The target was a YraN family protein from Persephonella sp., possibly a single domain of it.

Target sequence: MKSSQIGRLAEDKAVDLLKKKGYRIVERNFRTKSGEIDIIAQDGNTVVFVEVRFRKNKSFGAPEETVNPRKIKKIVLTANRYISMKNLTGKDIRFDVIAVDTEGIRHIVGAFDLDFI

Starting minibinder sequence: GEIAILLLWLLLSQFARRYPKKYAGSKDGRQFKRLARLVDKLEERVERPYDPDDVRFALRAIDAALDFIDRVNDPRFAKPRRQLVRIRRRLQQ

Modelled complex:
Amino acid sequence: MKSSQIGRLAEDKAVDLLKKKGYRIVERNFRTKSGEIDIIAQDGNTVVFVEVRFRKNKSFGAPEETVNPRKIKKIVLTANRYISMKNLTGKDIRFDVIAVDTEGIRHIVGAFDLDFI
Amino acid sequence: GEIAILLLWLLLSQFARRYPKKYAGSKDGRQFKRLARLVDKLEERVERPYDPDDVRFALRAIDAALDFIDRVNDPRFAKPRRQLVRIRRRLQQ
């Protein structure tokens, strides 16, 4: 299975999980020159930017859940442009990670929130 | 750290963008303009590789934002005020 197909399957599982939790999916695969965001959703009145991570191989030791700083920078820059383009200034903002591997799926709410730095 | 400064920039950008018409010609306009210029400079810094000197600049931007928030005394700023105080404490350590 090609890595692009595996990434698409992981993203689909993430969308299904978010819908089951009552989130509204607003947009997928939003891109700017600064980067991309896999899923943009709403959890009530909160705009949620979601990064989906997938590990195709089971290894001894779980995949690391943290997103590297370079990727976080791209996500934050892209989210700021999205907020400006959609006039979402003043809305509550959250960054989530959904980790998918062959053992299952985990939803890390507020993965890099100001409250947790 | 770099991530804290990025998230500070996002927070302050939302703050500076939300209220420009309300405050630009008001008695609080000078403090708002100062905050907006610091946010512009912070944006320049986040677009380049991280520099530890960015911490000192970030602390100045936080202090300007807190000063503005405390002067206007608007309950809508309670959450961003708490967030700014936490970031300041983290950056001062």

Every structure and binding outcome here came from computational prediction, and none was measured.

## Trial 1: positions 6, 8 and 46

The L6->W, L8->F and V46->A variant was predicted to bind far less strongly than the starting design, which remained the working design. Binder L6 had rested against target K73, L8 had grazed L114, and the V46 backbone had hydrogen-bonded to K73. The variant could not be placed reliably on the target. The new aromatic rings may have been too bulky, but no substitution was tested alone.

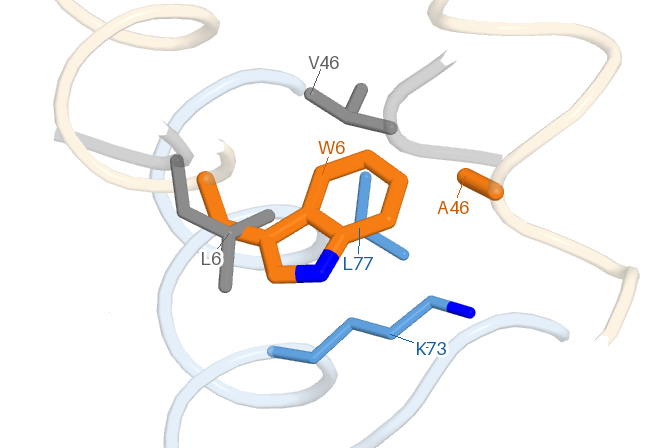
L6->W and V46->A near target K73 and L77, with old side chains gray, new ones orange and target residues blue. In every panel, a dashed line is a polar contact in that particular model; a bond that most other predictions lack is treated as absent in the text.

## Trial 2: positions 10, 13 and 86

L10->D, S13->I and R86->E together worsened predicted binding greatly, leaving no dependable model of the complex. Binder L10 had nestled against target V76, N80 and F95, S13 had brushed N80, and R86 had formed a salt bridge with D115. Aspartate is costly to bury on a largely nonpolar patch, and glutamate could repel D115, so either might have contributed.

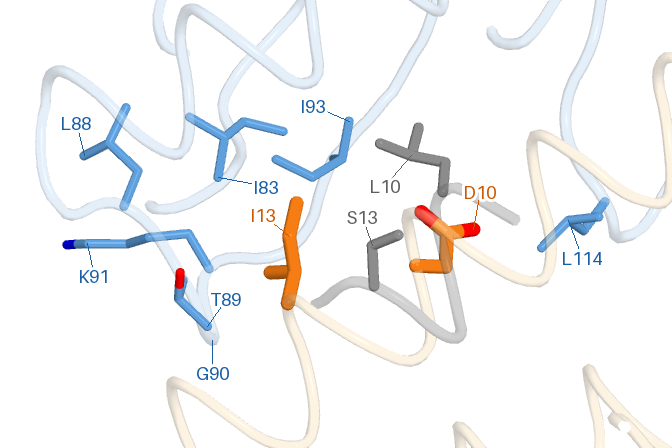
L10->D and S13->I, laid onto the earlier design's pose, with target residues including I83, T89, I93 and L114.

## Trial 3: positions 47, 65, 72 and 79

Once E47->A, A65->G, V72->A and K79->R were made, the modelled interaction was weakened. Binder R79 kept the lysine's salt bridge to target D92 and also reached D115, while A47 skimmed K73 as the glutamate had. These contacts did not explain the decline. Positions 65 and 72 lay away from the target in helix 3, where glycine and a smaller side chain may have destabilized the binder.

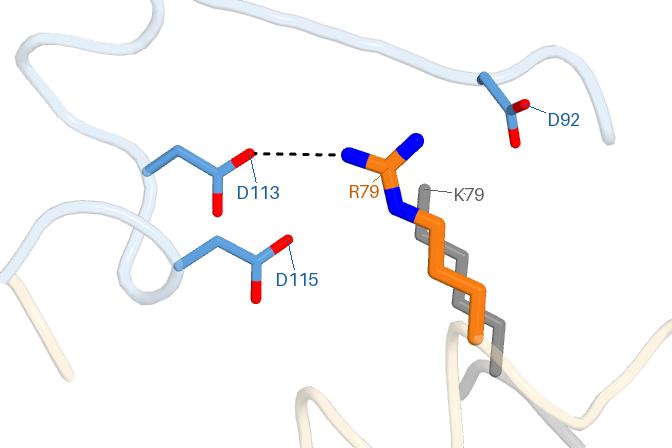
K79->R with target D92, D113 and D115.

## Trial 4: positions 17, 47 and 79

The bottom line on R17->E, E47->Y and K79->A was much poorer predicted binding. Binder Y47 gained a contact with target L77, but A79 gave up the salt bridge to D92. E17 stayed loosely near S84 and T89 without the arginine's light contact with N80. Losing positive charge at both sites may have outweighed the new packing.

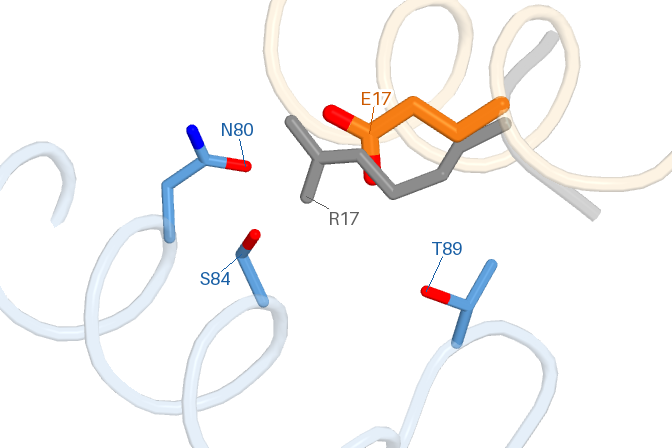
R17->E with target N80, S84 and T89.

## Trial 5: positions 7, 14 and 46

With L7->M, Q14->M and V46->A in place, the binder was predicted to underperform the working design. Binder M7 kept target L114 and traded I117 for V76 and F112. M14 lay against I83 and I93 but lacked the glutamine's hydrogen bond to N80, and R18 lost contact with G90. A46 retained the backbone bond to K73. Two flexible methionines may have cost more to hold in place than their new contacts repaid.

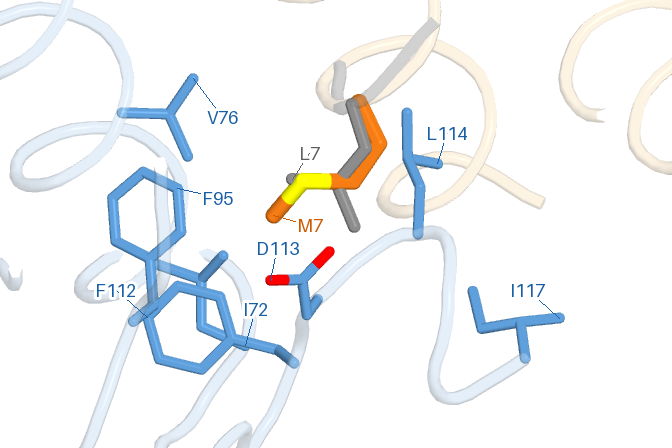
L7->M with target residues including V76, F112, L114 and I117.

## Trial 6: positions 14, 46 and 47

The Q14->V, V46->W and E47->D variant was expected to bind far more weakly than the working design, and its position on the target was uncertain. Valine could not reproduce the hydrogen bond from binder Q14 to target N80. Tryptophan also added considerable bulk where the end of binder helix 2 met K73, though the cause was unresolved.

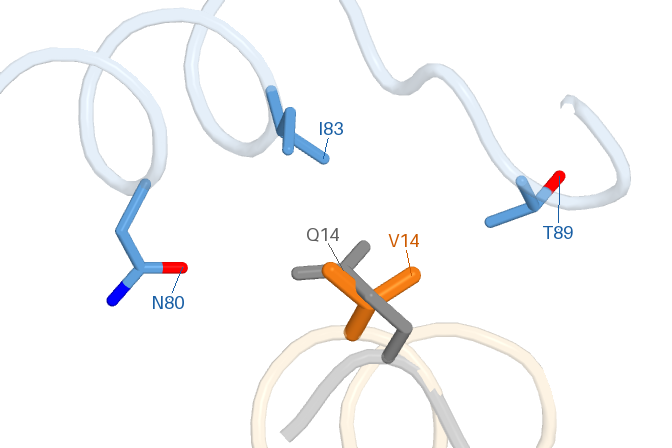
Q14->V with target N80, I83 and T89.

## Trial 7: positions 2, 3, 17 and 18

E2->R, I3->V, R17->S and R18->E worsened computed binding. Binder V3 kept target I72 and S17 settled against T89, but E18 only skimmed T89 and G90, where the arginine had packed. R2 lost the glutamate's faint contacts with P69 and K73, and the R48 backbone bond to K73 disappeared. A looser hold on both K73 and the T89 loop was a plausible cause.

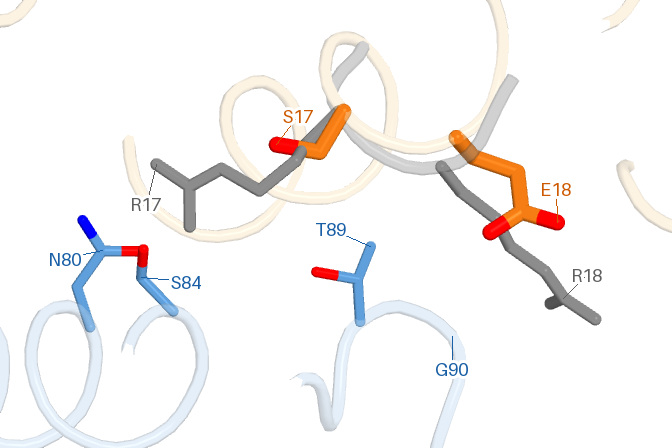
R18->E and R17->S with target N80, S84, T89 and G90.

## Trial 8: positions 7, 10 and 79

Once L7->D, L10->R and K79->V were made, the predicted interaction was severely undermined, with no trustworthy binding arrangement. Binder L7 had covered target L114 and I117, and L10 had covered V76 and F95. Charged side chains probably suited these oily surfaces poorly, and V79 could not form a salt bridge with D92.

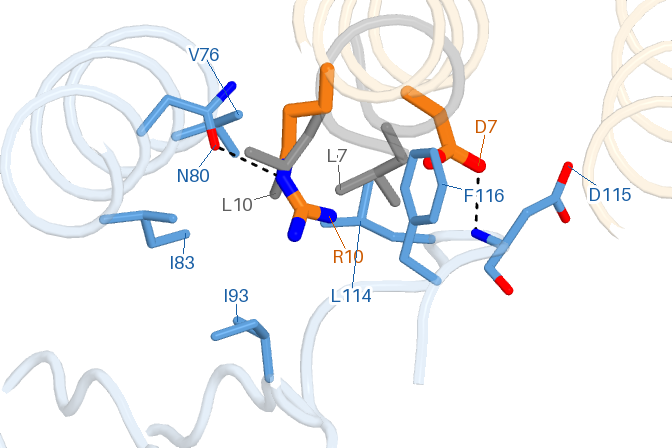
L10->R and L7->D with target residues including V76, N80, I83 and L114.

## Trial 9: positions 3, 14, 28 and 35

For I3->V, Q14->I, D28->Y and L35->F, the result was improved predicted binding, and the variant became the working design. Binder V3 met target P69 as well as I72. I14 gave up the hydrogen bond to N80 but sat against I83 and T89, while Y28 and F35 made no lasting target contact.

Isoleucine may have fitted this spot particularly well, since methionine and valine had appeared in weaker variants. However, no single substitution could be credited, and V3 had also been part of the weaker trial 7 variant.

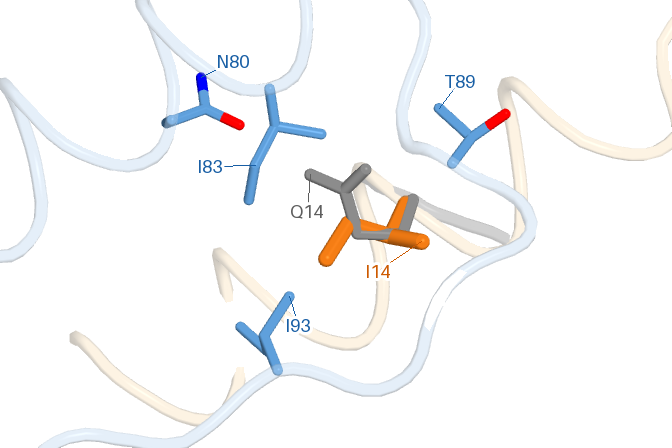
Q14->I with target N80, I83, T89 and I93.

## Trial 10: positions 3, 8 and 83

With V3->A, L8->I and Q83->L in place, the binder roughly matched the working design in predicted binding, and the substitutions were not kept. Binder A3 held target I72 but lost P69, I8 gained L114, and L83 brushed D115. Elsewhere, R17 hydrogen-bonded to S84 and R18 lost G90. Small gains and losses seemed to cancel.

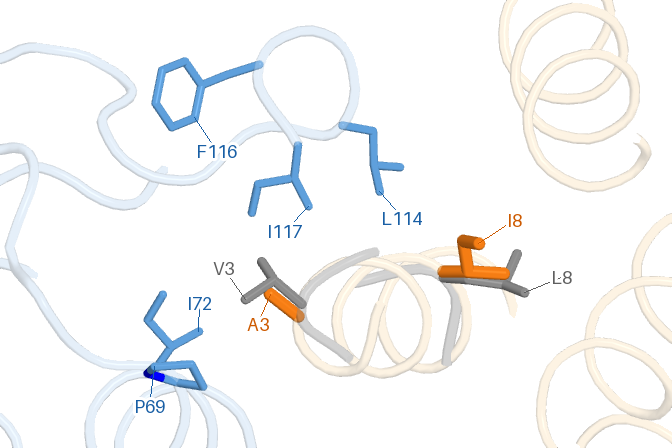
V3->A and L8->I with target residues including P69, I72 and L114.

## Trial 11: positions 11, 14, 46 and 86

The L11->I, I14->R, V46->T and R86->Q variant was modelled as binding much less strongly than the working design. Binder R14 hydrogen-bonded to the backbone of target T89 and K91 and reached I93, but left I83. L7 lost I117, and R18 lost its packing against T89. T46 kept the bond to K73, Q86 leaned on D115, and position 11 stayed clear of the target. The new hydrogen bonds apparently did not make up for the lost packing.

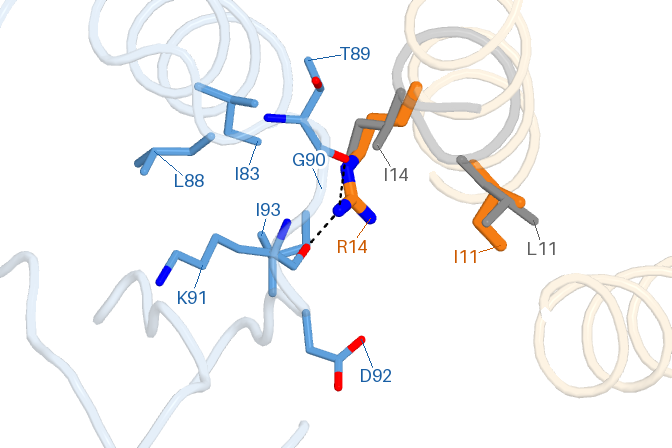
I14->R and L11->I with target residues including I83, T89, K91 and I93.

## Trial 12: positions 7, 10 and 17

L7->M, L10->R and R17->G sharply worsened predicted binding, and no reliable complex emerged. In the working design, binder L7 had touched target F95, F112, L114 and I117, and R17 had hydrogen-bonded to N80. Glycine removed that side chain and may have loosened helix 1, while R10 again put a charge where leucine had met V76 and F95.

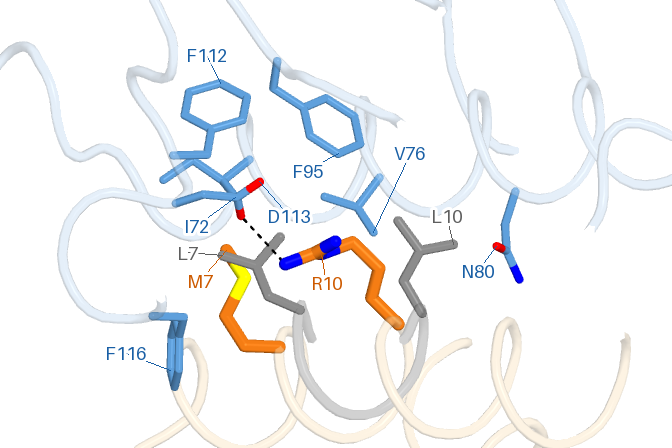
L7->M and L10->R with target residues including V76, N80, F95 and F112.

## Trial 13: positions 4, 10, 46 and 90

Once A4->G, L10->I, V46->T and R90->V were made, the computed interaction was greatly weakened and the binder's placement became uncertain. Binder A4 and R90 had made no persistent target contact. I10 was still nonpolar, so the patch at target V76 and F95 may have required leucine's shape too. Alternatively, glycine and three side chains branched close to the backbone may have destabilized the binder's helices.

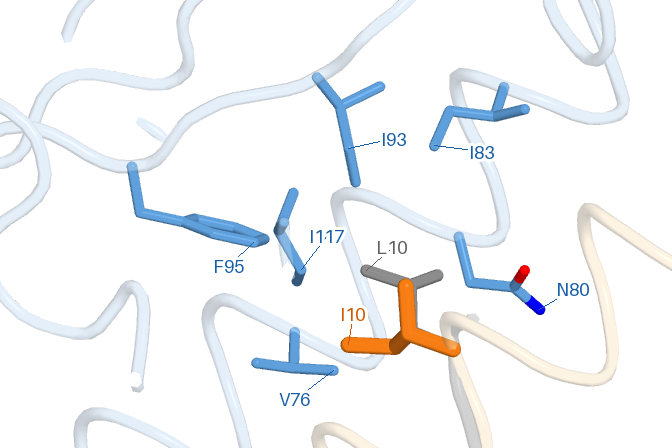
L10->I, laid onto the earlier design's pose, with target residues including V76, N80 and F95.

## Trial 14: positions 3, 8 and 11

The verdict on V3->F, L8->K and L11->F was far poorer predicted binding, without a credible docked structure. Of these binder positions, only V3 had been in steady contact with the target, at P69 and I72. Isoleucine, valine and alanine had all fitted there, so phenylalanine may have been too large. K8 also introduced a charge into a nonpolar stretch of helix 1.

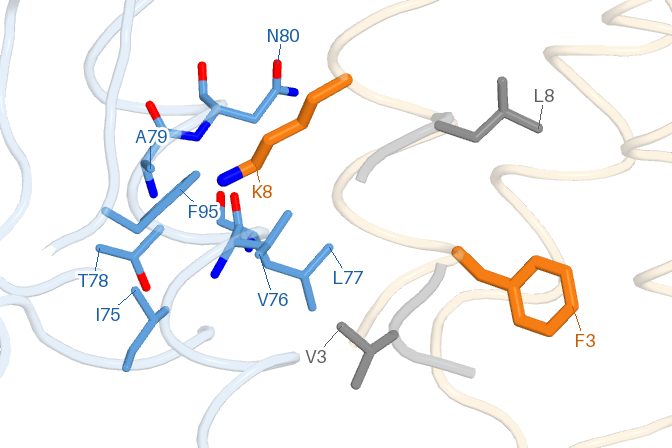
V3->F and L8->K, laid onto the earlier design's pose, with target residues including V76, L77, N80 and F95.

## Trial 15: positions 6, 9, 48 and 83

With L6->Q, W9->M, R48->Q and Q83->M in place, the binder was predicted to fall far short of the working design, and its pose was unreliable. Binder W9 had spanned target V76, L77 and N80, a breadth methionine probably could not match, and Q6 offered K73 a less nonpolar neighbor. R48 had bonded to K73 through its backbone and Q83 had been clear of the target, making those substitutions less obvious suspects.

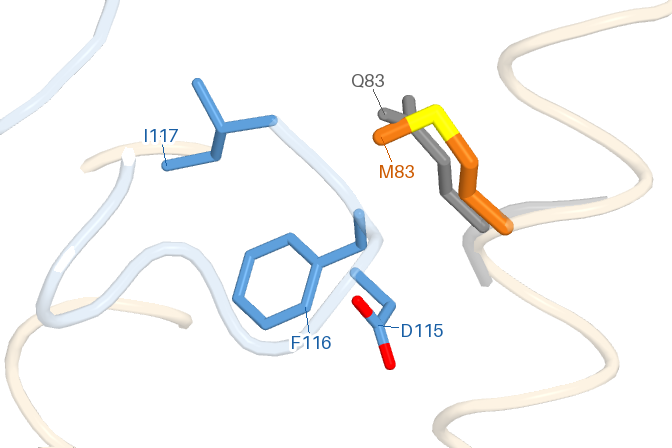
Q83->M, laid onto the earlier design's pose, with target D115, F116 and I117.

## Trial 16: positions 2, 47 and 87

The E2->W, E47->D and I87->F variant was predicted to bind far less strongly than the working design. Binder W2 pressed against target P69 and K73, D47 lightly touched K73 and L77, and F87 grazed L114. As in trial 7, replacing E2 coincided with loss of the R48 backbone bond to K73, which may have mattered more than the added contacts.

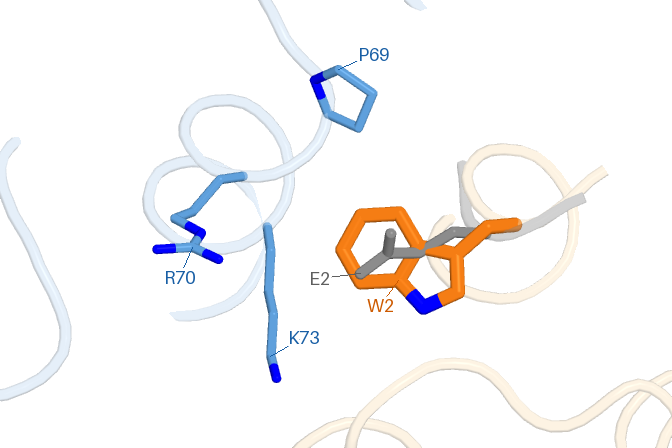
E2->W with target P69, R70 and K73.

## Trial 17: positions 11, 41 and 48

L11->Y, K41->R and R48->G improved predicted binding, and the variant became the working design. Binder G48 kept the backbone bond to target K73, so that bond did not need the arginine side chain. Y11 and R41 had no stable target contact, while L7 lost I117 and R18 lost G90. The contacts did not account for the gain, although glycine may have eased the loop's shape and removed a positive charge near K73.

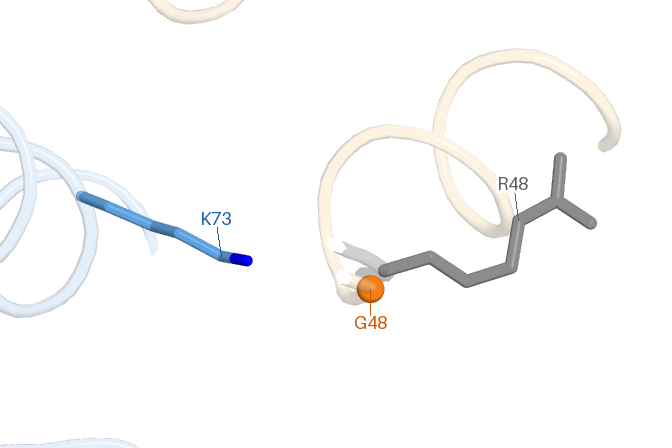
R48->G with target K73.

## What the predictions favored

The best design came from trial 17 and carried I3->V, Q14->I, D28->Y, L35->F, L11->Y, K41->R and R48->G. It was predicted to bind far better than the starting design, with a confidently modelled interface.

Final sequence: GEVAILLLWLYLSIFARRYPKKYAGSKYGRQFKRFARLVDRLEERVEGPYDPDDVRFALRAIDAALDFIDRVNDPRFAKPRRQLVRIRRRLQQ

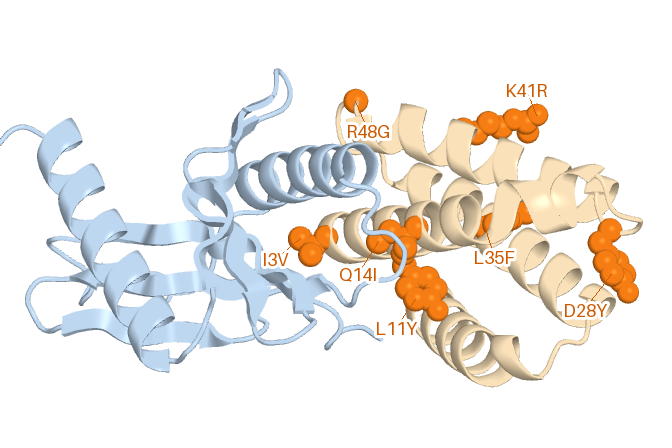
The whole final complex, with the target pale blue, the binder pale orange and side chains that differ from the start as orange spheres.

The predictions favored a nonpolar face on binder helix 1, with modestly sized V3 against target P69 and I72, L6 against K73, L7 against F112, broad W9 across V76, L77 and N80, and L10 against V76, N80 and F95. Further along, they favored I14 beside T89, with long arginines at 17 and 18 hydrogen-bonding to N80 and the T89 backbone. The backbone of binder residues 46 to 48 held target K73, and I87 in helix 4 covered I117.

Because substitutions always came in groups, the warnings were inferences. The predictions argued against replacing L10, since every such variant lost a reliable pose. They also disfavored charge at 7 or 14, large rings at 3, 6 or 46, glycine within helices, and changes that disturbed the backbone bonds to target K73.